The starting design was an antibody Fv modelled against a type II toxin-antitoxin system HigB family toxin from Shewanella. All the structures and binding outcomes described here came from computation, and none from an assay.

Target sequence: MRLLGQIKLKATQECGSDIGLWIAIWIGELSFANWKETNDVLEAYPRVEQKGANVFVFPVSDSSHRIKILLSFEKGTALIQEVYKNE

Starting design: VH: EVQLQQSGPGLVKPSQTLSLTCAISGDFISNNVVVLNWIRQSPSRGLEWLGRTYYNFKWYNDYAVSVKSRITINPDTSKNQFSLQLNSVTPEDTAVYYCARFEGRLLRSRTIITKAVWGQGTMVTVSS VL: QAVVTQPASVSGSPGQSITISCTGTSSEVGDYFIVSWYQQHPGKAPKLIIYEVNKRQSGISYRFSGSKSGNTASLTISGLQAEDEANYYCSSASYPGSFGGGTKVTVL

Residues are numbered sequentially along each chain, not by an antibody scheme. H: and L: mark the binder's heavy and light chains, and residues without a prefix belong to the target.

The heavy chain did most of the touching, largely along a helical face of the target. From CDR-H1, H:Val33 lay against Ile25 and H:Val35 against Leu21. In CDR-H2, H:Arg52 and H:Tyr54 rested on Leu21 and hydrogen-bonded to nearby target backbone, while H:Lys58 formed a salt bridge with Glu14. From CDR-H3, H:Leu106 nestled among Trp22, Ile25, Trp26, Glu29 and Tyr45, and H:Arg110 paired with Asp62. The light chain set L:Tyr32 against Arg47 and L:Tyr95 against Leu21.

The H:p.Gly104Arg/H:p.Arg105Ser/H:p.Leu106Tyr/H:p.Arg108Gly variant was predicted to leave the binder far less able to bind the target. Originally, H:Gly104 and H:Arg105 had only grazed the helix, H:Leu106 had sat in its largely aromatic pocket, and H:Arg108 had leaned on Pro46. The variant had no reliable pose, so its contacts could not be read, nor any single edit blamed. The starting design remained the running best.

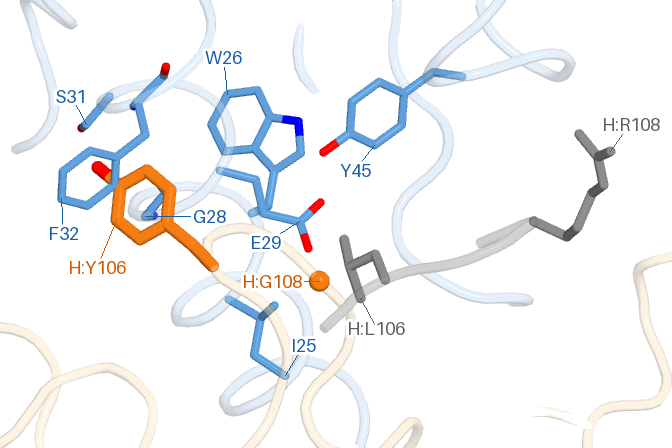
H:p.Leu106Tyr and H:p.Arg108Gly are overlaid on the earlier pose near Ile25, Trp26, Glu29 and Tyr45, with old side chains in gray, new ones in orange and target residues in blue. Here and below, any dashes link polar atoms that lie close in one sampled model; the discussion ignores those that don't recur across predictions.

With H:p.Val35Thr, predicted binding went down sharply. The CDR-H1 valine had touched Leu21, and the threonine variant could not be placed on the target with confidence. Threonine has nearly the shape of valine but trades a methyl for a hydroxyl, which may be poorly suited to such nonpolar surroundings. Valine was kept.

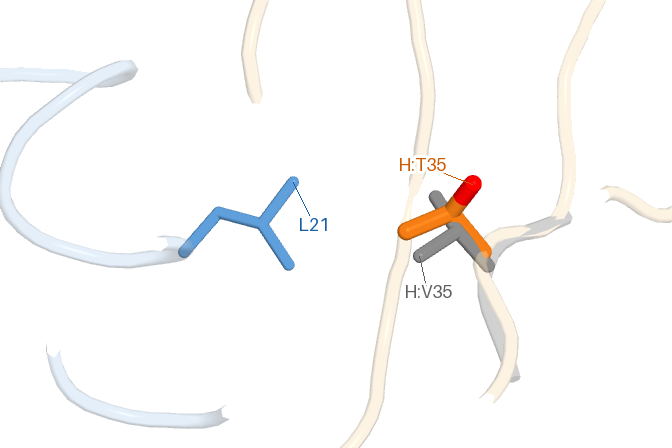
H:p.Val35Thr is overlaid on the earlier pose beside Leu21.

H:p.Thr111Pro was examined next, and modelled binding was essentially unaffected. At this CDR-H3 position, threonine and proline alike only brushed Leu21, Trp22 and Ile25. Elsewhere, H:Asn56 and H:Tyr60 gained hydrogen bonds to Gln13 and Glu14, and L:Tyr95 reached Ile25, while H:Val35 left Leu21. The loop appeared to tolerate proline's restricted backbone, but the edit was not adopted here.

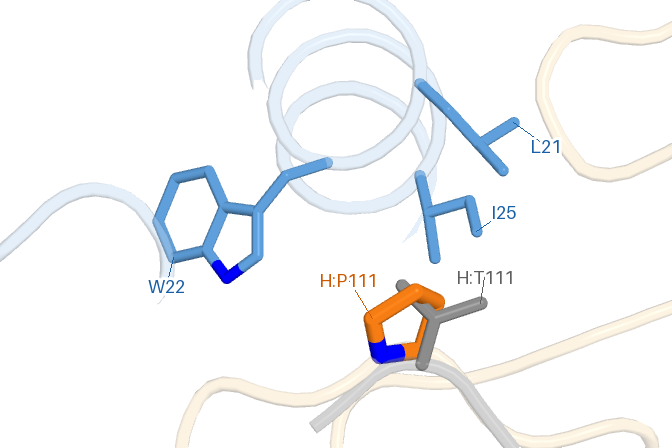
H:p.Thr111Pro is shown with Leu21, Trp22 and Ile25.

H:p.Gly104Tyr strengthened predicted binding. Glycine, having no side chain, had scarcely reached Ile25 from CDR-H3, whereas the tyrosine ring lay against it. Covering this hydrophobic side chain was a plausible source of the gain. H:Val33 also picked up Ala24 and H:Asn56 engaged Gln13, although H:Val35 eased off Leu21 and L:Tyr32 off Arg47. This design became the running best.

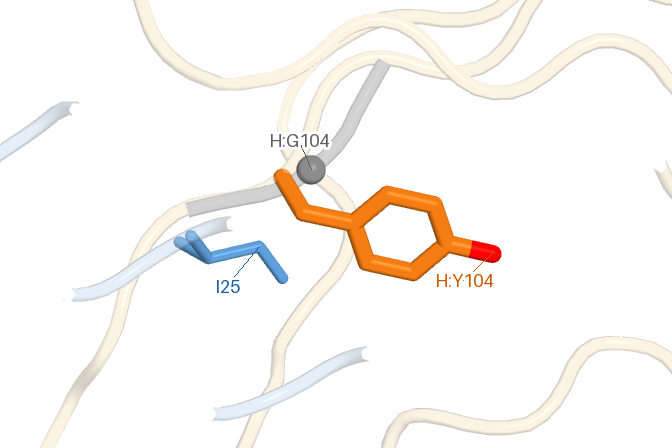
H:p.Gly104Tyr is shown beside Ile25.

The H:p.Leu106Tyr variant was expected to bind much less well than that design. Tyrosine touched the same pocket residues as leucine, but the backbone hydrogen bond to Glu29 gave way to a bond with the backbone of Trp22. L:Tyr32 regained Arg47, while in CDR-H2, H:Asn56 lost Gln13 and H:Phe57 lost Ile27. The longer, rigid side chain may have fitted only by shifting the binder, a reminder that touching the same residues does not guarantee the same fit. Leucine stayed.

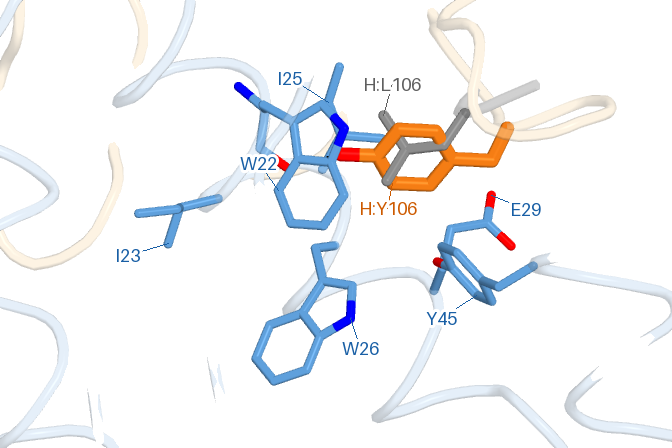
H:p.Leu106Tyr is shown among Trp22, Ile25, Trp26, Glu29 and Tyr45.

For H:p.Val35Ile, computed binding went down. Valine by now made only glancing contact with Leu21, and isoleucine closed the gap. However, H:Val33 came away from Ala24 and Ile25, and H:Tyr54 from Leu21, as though the extra carbon propped the surfaces apart. Taken with the threonine result, this suggested a position sensitive to both size and polarity. The edit was dropped.

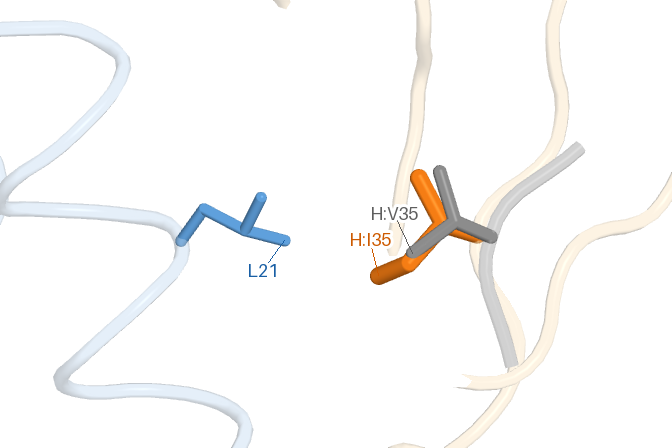
H:p.Val35Ile is shown next to Leu21.

When H:p.Arg108Asn was examined, predicted binding was enhanced. The CDR-H3 arginine had been only marginally in touch with Arg47, a residue of like charge. Asparagine settled against Arg47 and used its backbone to hydrogen-bond to Trp22. Neighbouring H:Ser109 gave up its own bond to Trp22 and engaged Asp62, and H:Phe57 met Gln13. Removing a positive charge beside Arg47 may have let the loop sit more comfortably. This became the running best, carrying H:Tyr104 and H:Asn108.

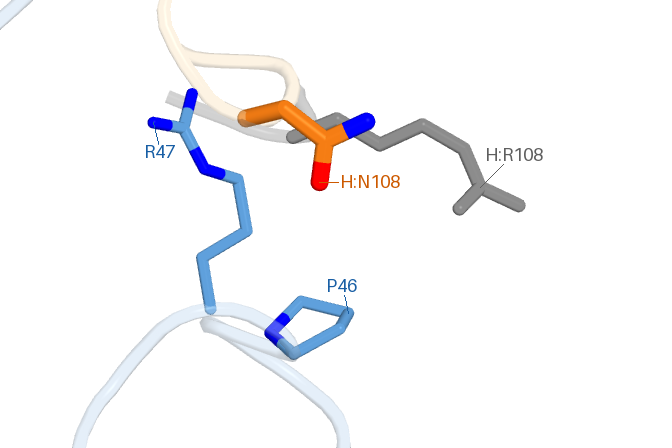
H:p.Arg108Asn is shown with Pro46 and Arg47.

H:p.Ser109Asn left modelled binding about unchanged. Serine had touched Ser61 and hydrogen-bonded to Asp62. Asparagine instead lay against Trp22, Arg47 and Ser61, bonding through its backbone to Trp22 and reaching the backbone of Pro59 and Ser61. L:Tyr32 returned to Arg47, but H:Asn56 loosened against Gln13 and H:Thr111 against Leu21. New hydrogen bonds often just replace bonds to water, which may be why the richer network brought no clear gain. The running best did not change.

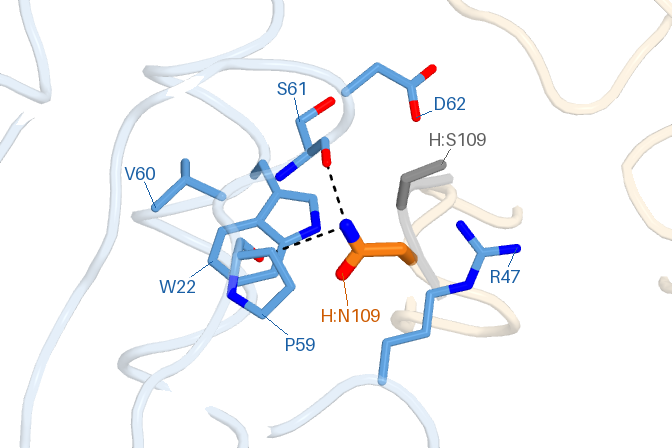
H:p.Ser109Asn is shown with Trp22, Arg47 and the stretch from Pro59 to Asp62.

The H:p.Val33Met/H:p.Asn56Ser/H:p.Ser109Asn/H:p.Thr111Pro variant was predicted to be better able to bind the target. Where valine had covered Ala24 and Ile25, the long, flexible methionine stretched from Ile25 to Gly28, Glu29 and Phe32. H:Ser56 preserved the hydrogen bond to Gln13 and the contact with Ala24. H:Asn109 again left Asp62 to link Trp22 with the backbone of Pro59 and Ser61, and H:Pro111 took over threonine's contacts with Leu21, Trp22 and Ile25. H:Asn108 no longer rested on Arg47.

The edits at H:109 and H:111 had each been neutral alone, which made methionine's wider reach an attractive explanation. It was never tested separately, though, so the gain belonged to the combination. All four edits were carried into the new running best.

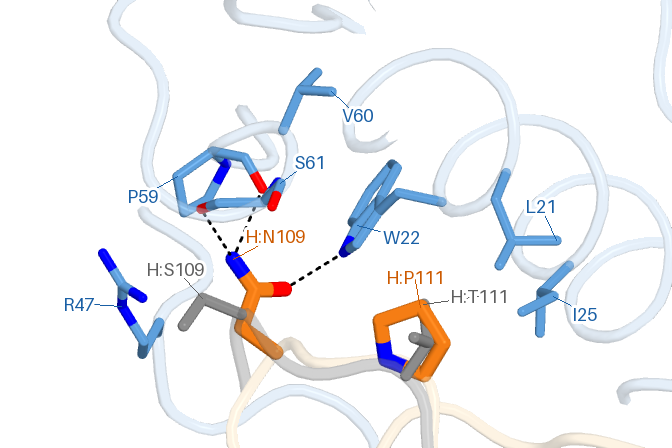
H:p.Ser109Asn and H:p.Thr111Pro are shown with Leu21, Trp22, Ile25, Arg47, Pro59 and Ser61.

With H:p.Met33Trp/H:p.Tyr60Asp/H:p.Arg105Thr/H:p.Asn109Thr, predicted binding fell steeply. Tryptophan kept Gly28 and Phe32 but missed Ile25 and Glu29. H:Asp60 hydrogen-bonded to Gln13 but lost the tyrosine's hold on Glu14, and the salt bridge from H:Lys58 to Glu14 disappeared, perhaps because a new negative charge now sat nearby. H:Thr109 retained only a faint touch on Trp22, and H:Phe57 left Gln6. A new hydrogen bond from H:Thr105 to Glu29 and a contact between H:Asn32 and Gly28 evidently did not compensate. The damage could not be assigned to one edit, and none was kept.

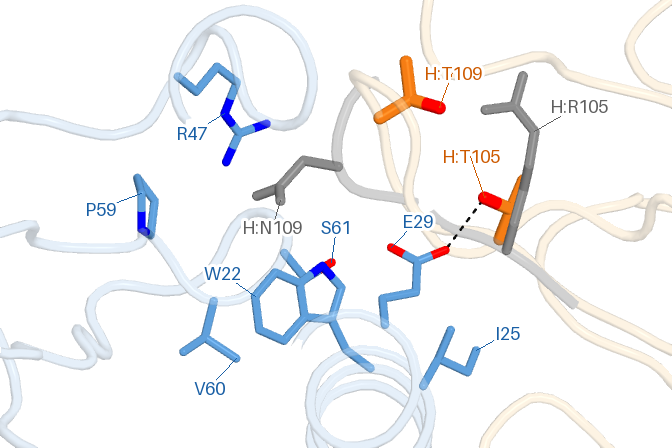
H:p.Asn109Thr and H:p.Arg105Thr are shown with Trp22, Ile25, Glu29, Arg47, Pro59 and Ser61.

L:p.Tyr95Asn was examined, and computed binding was largely unaffected. This CDR-L3 tyrosine had touched Leu21 in the starting design but had no persistent target contact in the running best, and asparagine made none either. There was apparently little to lose or gain, and tyrosine remained.

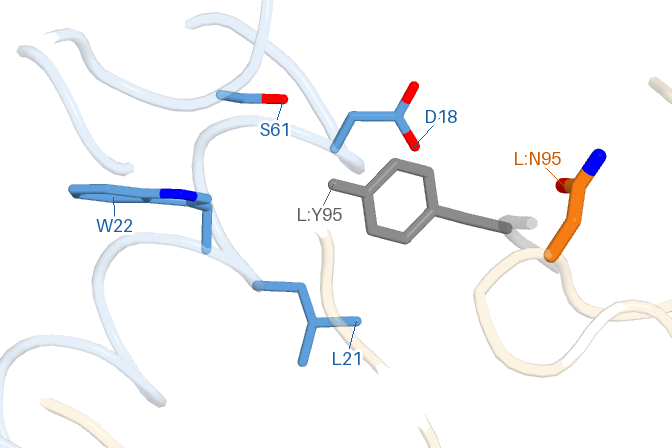
L:p.Tyr95Asn is shown with Asp18, Leu21, Trp22 and Ser61.

H:p.Leu106Gly weakened predicted binding. Glycine preserved the backbone hydrogen bond to Glu29 but gave up all of leucine's packing against Trp22, Ile25, Trp26, Glu29 and Tyr45. H:Arg105 formed a salt bridge with Glu29, which did not seem to make up for the vacated pocket. Since tyrosine had also fared poorly, the site appeared to favor a medium-sized aliphatic side chain, and leucine was retained.

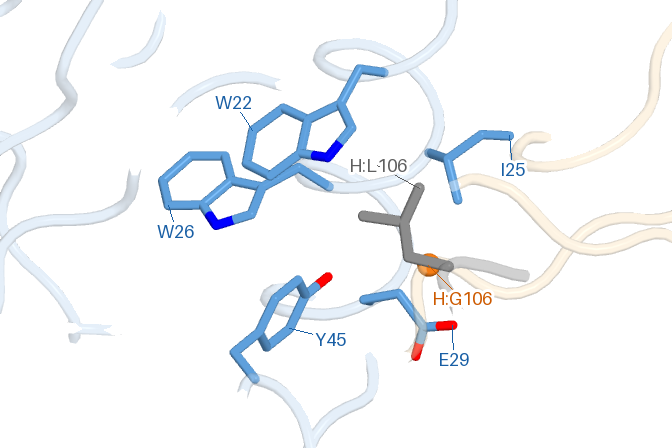
H:p.Leu106Gly is shown among Trp22, Ile25, Trp26, Glu29 and Tyr45.

The H:p.Phe57Asn variant was expected to be about as able to bind as the running best. The CDR-H2 phenylalanine had spread over Gln6, Leu9, Gln13 and Ile27, whereas asparagine offered just a hydrogen bond to Gln6. H:Tyr60 also let go of Glu14. The contacts did not explain why so much packing could be lost so cheaply. The edit was not taken forward.

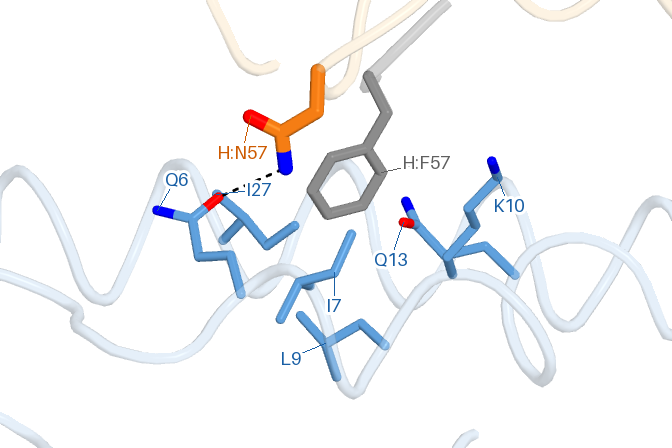
H:p.Phe57Asn is shown with Gln6, Leu9, Gln13 and Ile27.

With H:p.Phe57Ser, predicted binding stayed roughly put. Serine surrendered the ring's packing and merely skimmed Gln13, and H:Tyr60 again lost Glu14. Because serine lacked the bond to Gln6, that bond was unlikely to have rescued the asparagine design. More probably, this patch contributed little. The running best kept its phenylalanine.

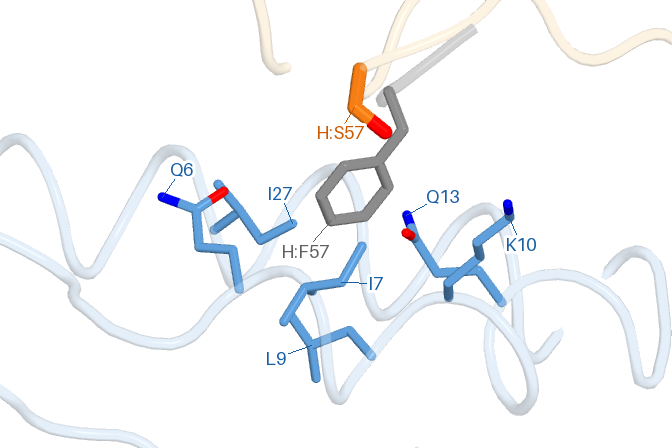
H:p.Phe57Ser is shown with Gln6, Leu9, Gln13 and Ile27.

H:p.Tyr60Ser was examined next, and modelled binding was little affected. Tyrosine had lain against Gln13 and Glu14 and hydrogen-bonded to the latter, while serine made no lasting contact. These polar target residues may be nearly as well served by water. The result also suggested that losing the tyrosine was not, in itself, behind the earlier drop in the design containing H:Asp60. Serine was not adopted.

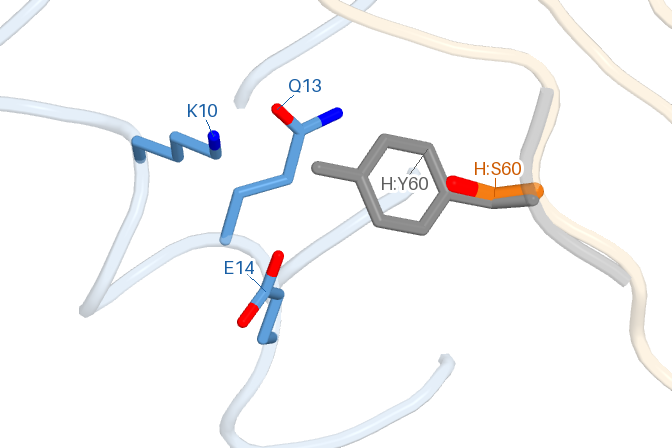
H:p.Tyr60Ser is shown with Lys10, Gln13 and Glu14.

H:p.Phe57Tyr left predicted binding much as it was. The ring kept Gln13 but traded Gln6, Leu9 and Ile27 for Lys10 and a hydrogen bond to Glu14. Small, polar and aromatic residues had now all performed similarly here, as would be expected of a permissive edge of the interface. The running best was unchanged.

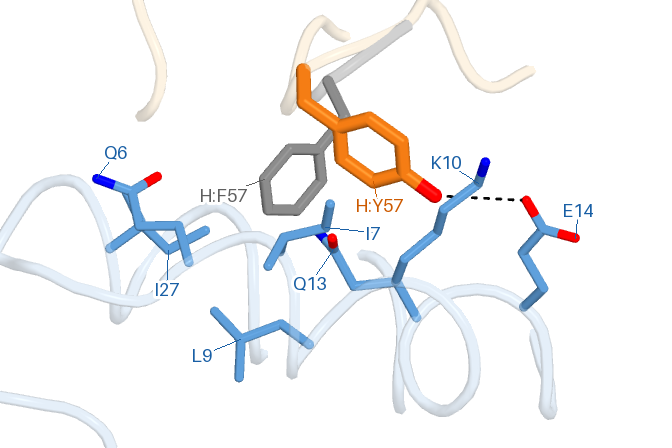
H:p.Phe57Tyr is shown with Gln6, Leu9, Lys10, Gln13, Glu14 and Ile27.

The H:p.Arg52Ser/H:p.Phe57Tyr/H:p.Tyr104Trp/L:p.Tyr95Ile variant was predicted to be less able to bind the target. H:Ser52 lost both arginine's hydrogen bond to the Ser17 backbone and its contact with Leu21. H:Tyr57 moved onto Lys10 while keeping Gln13, H:Trp104 covered Leu21 as well as Ile25, and L:Ile95, like the tyrosine before it, stayed clear of the target. H:Tyr60 also slipped off Gln13, and the framework residue H:Asp62 off Ser17. Since H:Tyr57 alone had been neutral, the missing arginine was a reasonable suspect, but the bulkier tryptophan or the light-chain edit could not be excluded. These edits were discarded.

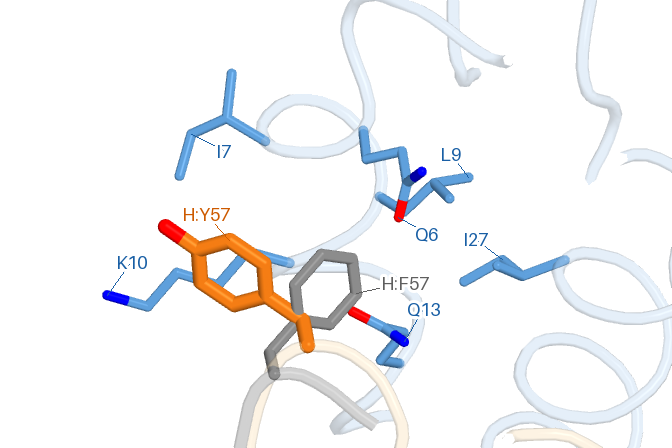
H:p.Phe57Tyr is shown with Gln6, Leu9, Lys10, Gln13 and Ile27.

The best design overall therefore carried H:p.Val33Met/H:p.Asn56Ser/H:p.Gly104Tyr/H:p.Arg108Asn/H:p.Ser109Asn/H:p.Thr111Pro. It was predicted to bind far better than the starting design, and its interface was modelled with confidence.

Final design: VH: EVQLQQSGPGLVKPSQTLSLTCAISGDFISNNMVVLNWIRQSPSRGLEWLGRTYYSFKWYNDYAVSVKSRITINPDTSKNQFSLQLNSVTPEDTAVYYCARFEYRLLNNRPIITKAVWGQGTMVTVSS VL: QAVVTQPASVSGSPGQSITISCTGTSSEVGDYFIVSWYQQHPGKAPKLIIYEVNKRQSGISYRFSGSKSGNTASLTISGLQAEDEANYYCSSASYPGSFGGGTKVTVL

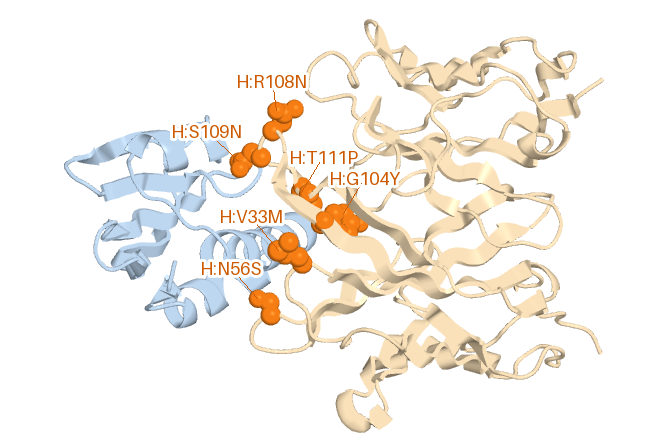
The whole final complex is shown with the target in pale blue, the binder in pale orange and the side chains that differ from the start as orange spheres.

Against this target, the predictions favored well-fitted nonpolar cover of the helical face around Leu21, Trp22, Ile25 and Trp26. The clearest preferences were for leucine at H:106, tyrosine over glycine at H:104, small nonpolar valine at H:35, and neutral asparagine over arginine at H:108, near Arg47. Methionine at H:33, reaching toward Phe32, was favored as part of a set with H:Ser56, H:Asn109 and H:Pro111. H:Arg52, H:Tyr54 and H:Lys58 supplied backbone hydrogen bonds and the Glu14 salt bridge in the best model, though none was tested alone. H:57, H:60 and L:95 tolerated the single edits tried but gained nothing from them. The predictions argued against enlarging or emptying the side chain at H:106, against adding bulk or polarity at H:35, and against assuming that an extra contact means tighter binding.